Client: The target is glutamyl-tRNA amidotransferase from Candidatus Doudnabacteria.

Target sequence: MLQKQIDEDLKNAQKEKNEVKVSSLRNLKAAIKNAEIAKKGELTEADLIKVVAKKVKQHKDSIESFKQGNRTDLVDLEEQQMQVLQAYLPKAMSEEEVALIVASTISKLAATPADFGKVMKEVINQTGGGVDGSVVSRLVKEQLK

Starting binder: GKEEEEKQKELFAEAQIFVKQVDHDKLQEFLKQLPDPKLPVELVIEYRKYEKEYNDKILDEYQ

Co-folded model of the target and the binder:
Amino acid sequence: MLQKQIDEDLKNAQKEKNEVKVSSLRNLKAAIKNAEIAKKGELTEADLIKVVAKKVKQHKDSIESFKQGNRTDLVDLEEQQMQVLQAYLPKAMSEEEVALIVASTISKLAATPADFGKVMKEVINQTGGGVDGSVVSRLVKEQLK
Amino acid sequence: GKEEEEKQKELFAEAQIFVKQVDHDKLQEFLKQLPDPKLPVELVIEYRKYEKEYNDKILDEYQ
């Protein structure tokens, strides 16, 4: 399902001569292939979403470096490539939505501050790749006190 | 001073190893050990160059 869409989008980007999109999607396809090799099998849709989310994070890291170096030309390029990939991720969850999941998880587990890691693991699993782990960490710390 | 320059050269060389391997996970683990965990612009550019070569090779072999 998602892999077929990525393949079709790459073909279309090649026909349109959209070099930024072609570059971004080829990078993603290579990452998917590497993940398949490591798993020794086909990826589930959840696996694919994790691969996409990891590539988006890599773009965010590069953007930070290019901003620090005042290379706005390279920032713009990385942002364009990142936006191509973001289209495959689940809709981004608001902090309010994440906060509700954190509260629900804490209640379900009857969690105390000692359970921070357990709560983090469960919330990250429930939110998939739709939210930054640093946001989750902050919200969990705020609610566990 | 000379000692600070040598330390920076060693850190740059170590980061460059992971850049040439296109191993983002190990690169990030290494960078987290530094006071400033961000990769210099020159190494990010180099990473993208090696990444493209690596990606083209992978896709050509498995198409």

Consultant: Every structure and outcome here is computed rather than measured, with each effect coming from a comparison of predicted interfaces.

Client: What does Y62L do, at the end of the binder's third helix?

Consultant: Predicted affinity is about level, so the starting design stays. Tyr62 rests against the target's Lys33 and Ile37, while the shorter leucine finds no lasting partner. The binder's Asp25 also loses its salt bridge to target Lys54, and its Ile58 leaves target Ala30. These contacts appear dispensable.

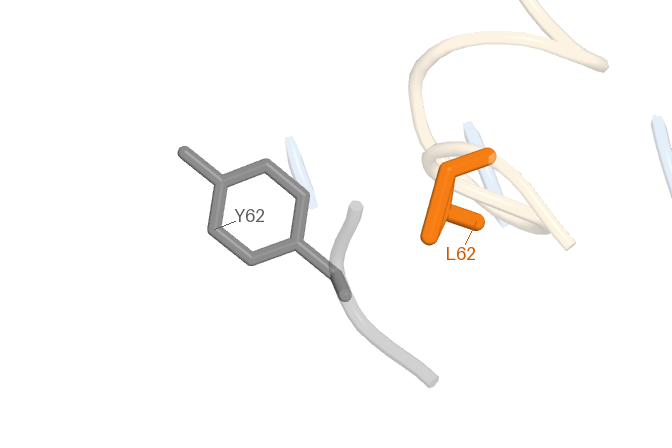
Y62L, with the old binder laid onto the new pose, the old side chain gray and the new orange; target residues, blue in close-ups, are too distant to be drawn. These views use one predicted model apiece and draw its polar contacts as dashes; the text goes by what most predictions agree on, which may be fewer bonds.

Client: And L59R, a turn earlier in that helix?

Consultant: Predicted affinity falls. Leu59 lies against the target's Arg26, Lys29 and Ala30. Arginine puts a positive charge beside Arg26, which loses its salt bridge to the binder's Asp56. Repulsion and lost nonpolar packing are the likely costs.

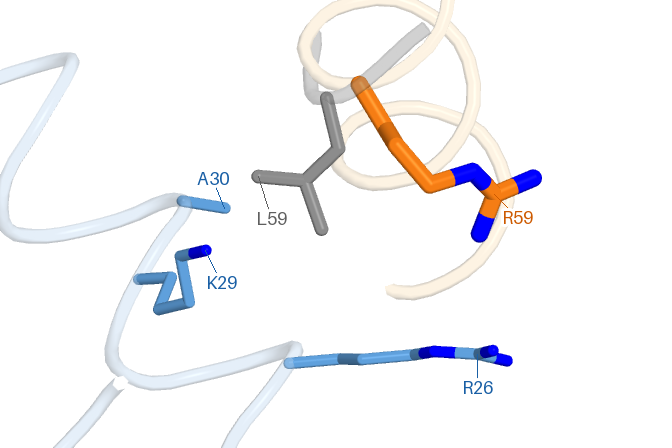
L59R beside the target's Arg26, Lys29 and Ala30.

Client: What about V41H, near the start of the third helix?

Consultant: Predicted affinity hardly moves. Histidine keeps valine's contact with the target's Phe66 and also reaches Gly69. There seems to be room for a ring but no clear benefit, so valine stays.

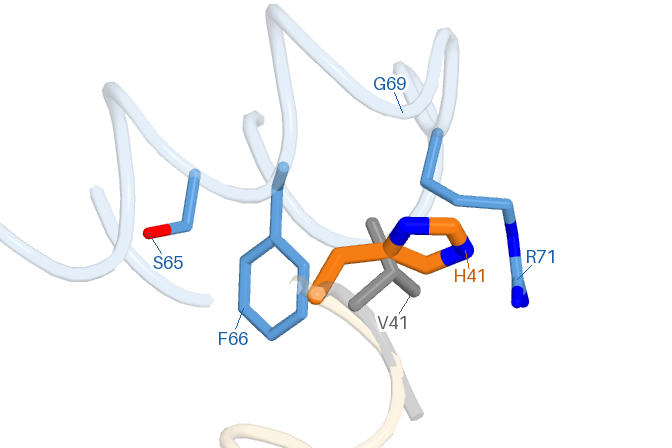
V41H with the target's Ser65, Phe66, Gly69 and Arg71.

Client: How does Y62Q fare?

Consultant: It leaves predicted affinity much the same and is not kept. Glutamine touches the target's Lys33 but not Ile37, and the binder's Asp60 gains a salt bridge to target Arg26. Again, the tyrosine ring seems optional.

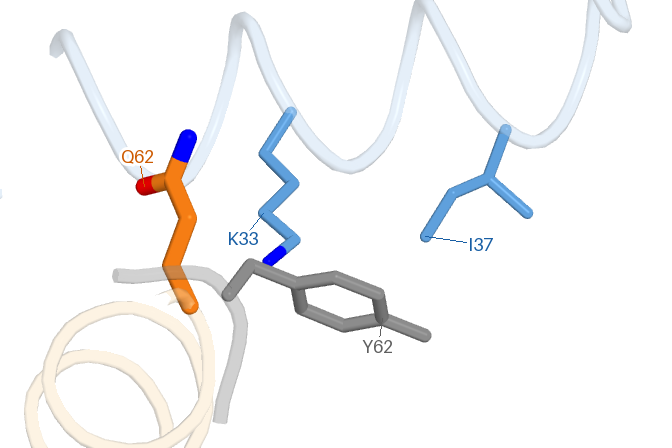
Y62Q near the target's Lys33 and Ile37.

Client: What happens with N55D, also in the third helix?

Consultant: Predicted affinity rises, making this the best design so far. Aspartate keeps asparagine's packing on the target's Ala30 and adds a hydrogen bond to Asn27. Its carboxylate is a good acceptor and may also suit this lysine- and arginine-rich surface. That apparently outweighs losing the salt bridge from binder Asp25 to target Lys54.

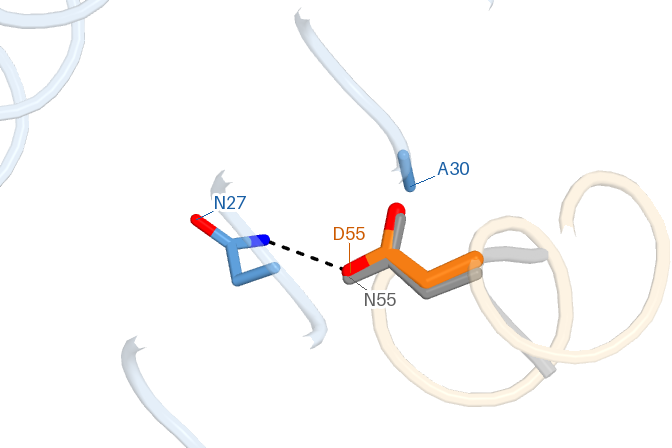
N55D with the target's Asn27 and Ala30.

Client: With Asp55 in place, what does I58L do one turn along?

Consultant: There is no real shift in predicted affinity, and isoleucine stays. In this model Ile58 leans on the target's Lys33, while leucine touches Ala30 as well. The two similarly sized nonpolar side chains look interchangeable.

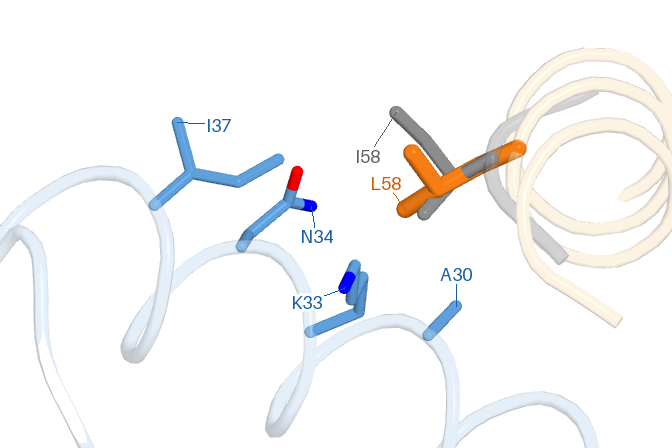
I58L among the target's Ala30, Lys33, Asn34 and Ile37.

Client: And E51M, midway along the third helix?

Consultant: Predicted affinity drops. Glu51 hydrogen-bonds to the target's Asn27 and forms a salt bridge with its Lys55, whereas uncharged methionine only rests on Asn27. The binder's Arg48 also trades hydrogen bonds to target His59 and Ser62 for one to Gln81, and binder His24 gains packing on target Asp61. The carboxylate probably anchors this polar patch.

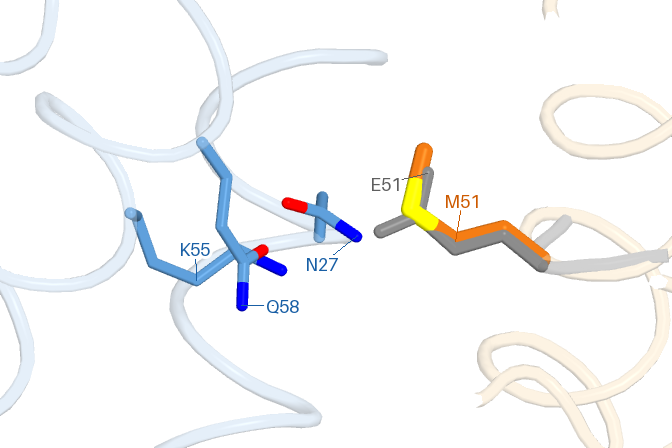
E51M facing the target's Asn27, Lys55 and Gln58.

Client: What about I58V?

Consultant: Predicted affinity holds steady, so the change is not adopted. Valine keeps isoleucine's contact with the target's Lys33 and adds Ala30, suggesting that a smaller nonpolar group is enough.

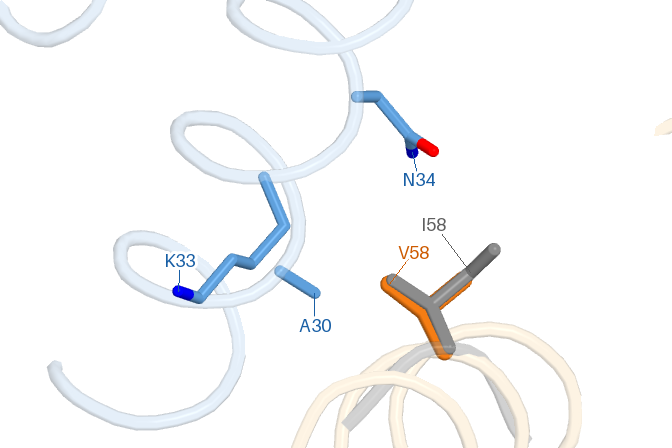
I58V with the target's Ala30, Lys33 and Asn34.

Client: And I58D?

Consultant: That lowers predicted affinity. Aspartate only grazes the target's Lys33 and Asn34, and the binder's Tyr54 loses its hydrogen bond and packing with Asn34. Since leucine and valine are tolerated, this site seems to favor a nonpolar surface against lysine's hydrocarbon stem over an opposite charge.

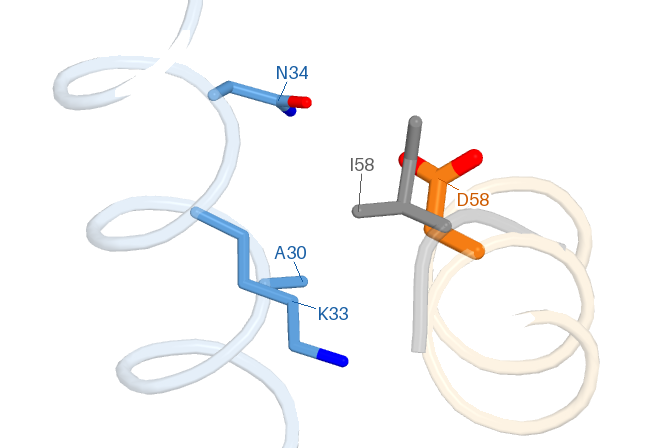
I58D near the target's Ala30, Lys33 and Asn34.

Client: What does E51P do?

Consultant: Predicted affinity falls sharply. The binder can no longer be placed reliably, so its new contacts are unknown. Proline cannot make glutamate's bonds to the target's Asn27 and Lys55. It also lacks the backbone hydrogen a helix needs, which may explain why it fares worse than methionine.

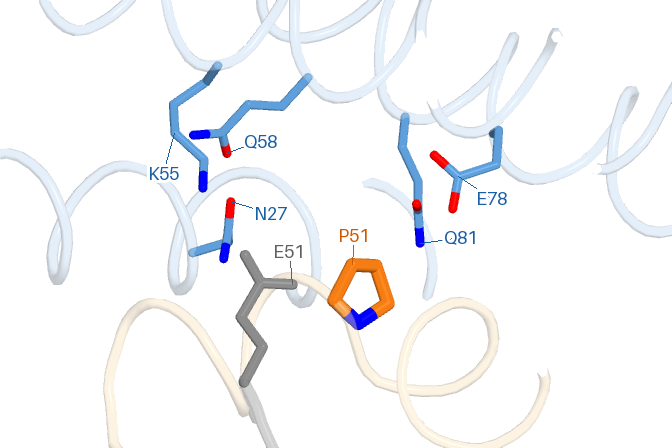
E51P laid onto the earlier design's pose, near the target's Asn27, Lys55, Gln58, Glu78 and Gln81.

Client: How about V44L, earlier in the same helix?

Consultant: Predicted affinity is essentially unchanged, and valine remains. Both side chains sit against the target's Ser62 and Phe66. Binder Asp25 regains its salt bridge to target Lys54, but the binder's His24, Ile45 and Arg48 lose contacts with the target's Asp61, Phe66 and His59, respectively. The extra bulk seems merely to rearrange things.

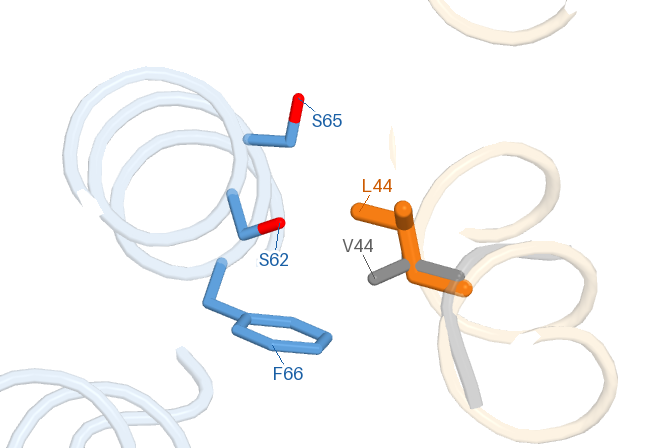
V44L against the target's Ser62, Ser65 and Phe66.

Client: What comes of L59F?

Consultant: A fall in predicted affinity. Phenylalanine still meets the target's Arg26 and Lys29 but loses leucine's contact with Ala30. Taken with the arginine result, this suggests that leucine's shape matters as well as its nonpolar character.

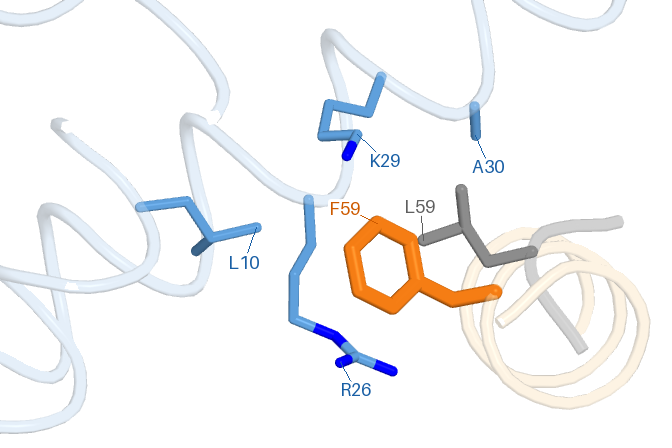
L59F with the target's Leu10, Arg26, Lys29 and Ala30.

Client: And Y62W?

Consultant: Predicted affinity goes down. In the best design so far, Tyr62 touches the target's Ile37; tryptophan lies on Lys33 instead. Distant contacts shift too: the binder's His24 and Gln28 leave target Asp61 and its Val41 leaves Arg71, while new contacts form with the target's Lys54, Ser65 and Gln68. Leucine and glutamine give up Ile37 without penalty, so a likelier cause is the bulky ring nudging the whole binder.

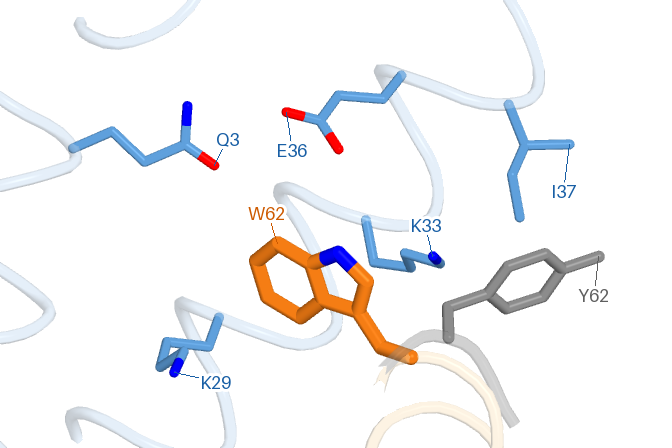
Y62W near the target's Lys29, Lys33, Glu36 and Ile37.

Client: What about P40I, at the start of the third helix?

Consultant: Predicted affinity climbs, and this becomes the best design so far. Proline only brushes the target's Ser65, whereas isoleucine packs against it. The branched side chain probably fills space that proline's compact ring leaves open.

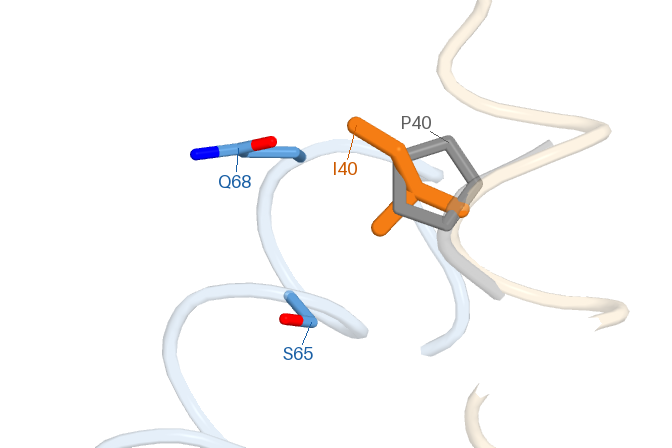
P40I beside the target's Ser65 and Gln68.

Client: On top of that, what does Q28I do in the second helix?

Consultant: It reduces predicted affinity. Isoleucine contacts the target's Asp61, as glutamine does, but the binder's His24 goes from hydrogen-bonding with Asp61 to just touching it. Binder Asp25 regains its salt bridge to target Lys54. A nonpolar neighbor may suit the charged Asp61 less well than an amide.

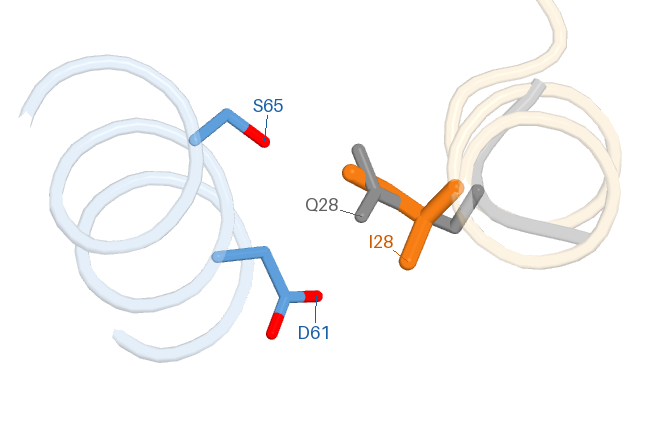
Q28I with the target's Asp61 and Ser65.

Client: And P35K, in the loop before the third helix?

Consultant: Predicted affinity rises, so Lys35 joins Ile40 and Asp55 in the best design so far. Neither proline nor lysine makes lasting contact with the target, so the contacts do not explain the gain.

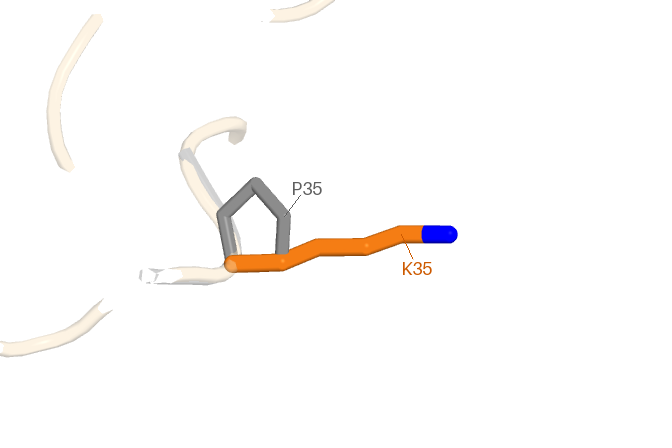
P35K, with no target residue near enough to be drawn.

Client: What does Y54L do, back in the third helix?

Consultant: Predicted affinity stays about where it is, and tyrosine is retained. Tyr54 packs against and hydrogen-bonds to the target's Asn34, while leucine has no consistent contact. That pairing seems to contribute little, so its loss is unlikely to account for the I58D result alone.

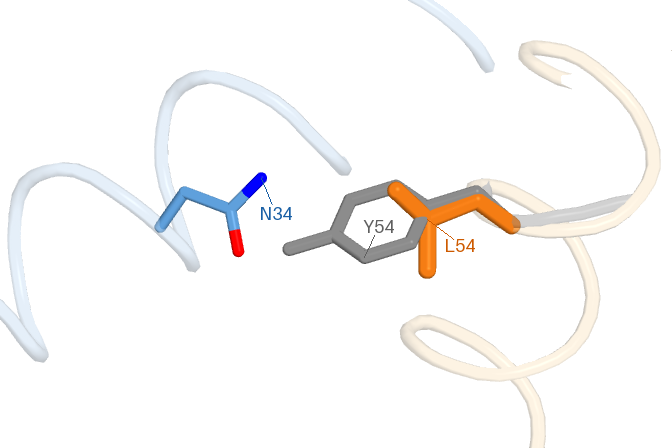
Y54L next to the target's Asn34.

Client: Which design is best overall?

Consultant: The one carrying N55D, P40I and P35K. Its predicted affinity is far above that of the start, and its interface is modelled with confidence.

Its sequence is: GKEEEEKQKELFAEAQIFVKQVDHDKLQEFLKQLKDPKLIVELVIEYRKYEKEYDDKILDEYQ

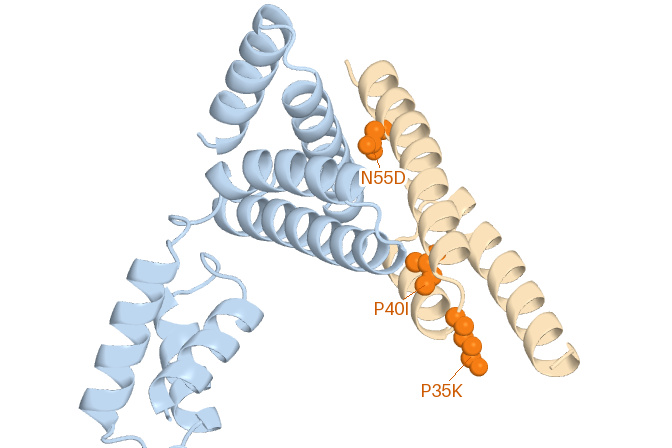
The whole final complex, with the target pale blue, the binder pale orange and the side chains that differ from the start as orange spheres.

Client: So what does this target want from a binder?

Consultant: The predictions favor a long helix with nonpolar patches on either side of a charged middle. At one end, the binder's Ile40 covers target Ser65, and its Val41, Val44 and Ile45 gather around target Phe66. At the other, binder Leu59 fits against the target's Arg26, Lys29 and Ala30, while binder position 58 takes isoleucine, leucine or valine against Lys33.

Between them, the predictions favor acidic side chains: binder Glu51 for the target's Asn27 and Lys55, and binder Asp55 for Asn27. The binder's Arg48 and Asp56 pair with the target's Glu78 and Arg26, though neither is varied here. Off that helix, glutamine is preferred to isoleucine at binder position 28, beside target Asp61, and lysine to proline at 35, for reasons unknown.

Binder positions 41, 44, 54 and 62 allow some variation. The predictions argue against tryptophan at 62, arginine or phenylalanine at 59, aspartate at 58, and losing the glutamate at 51, above all to proline.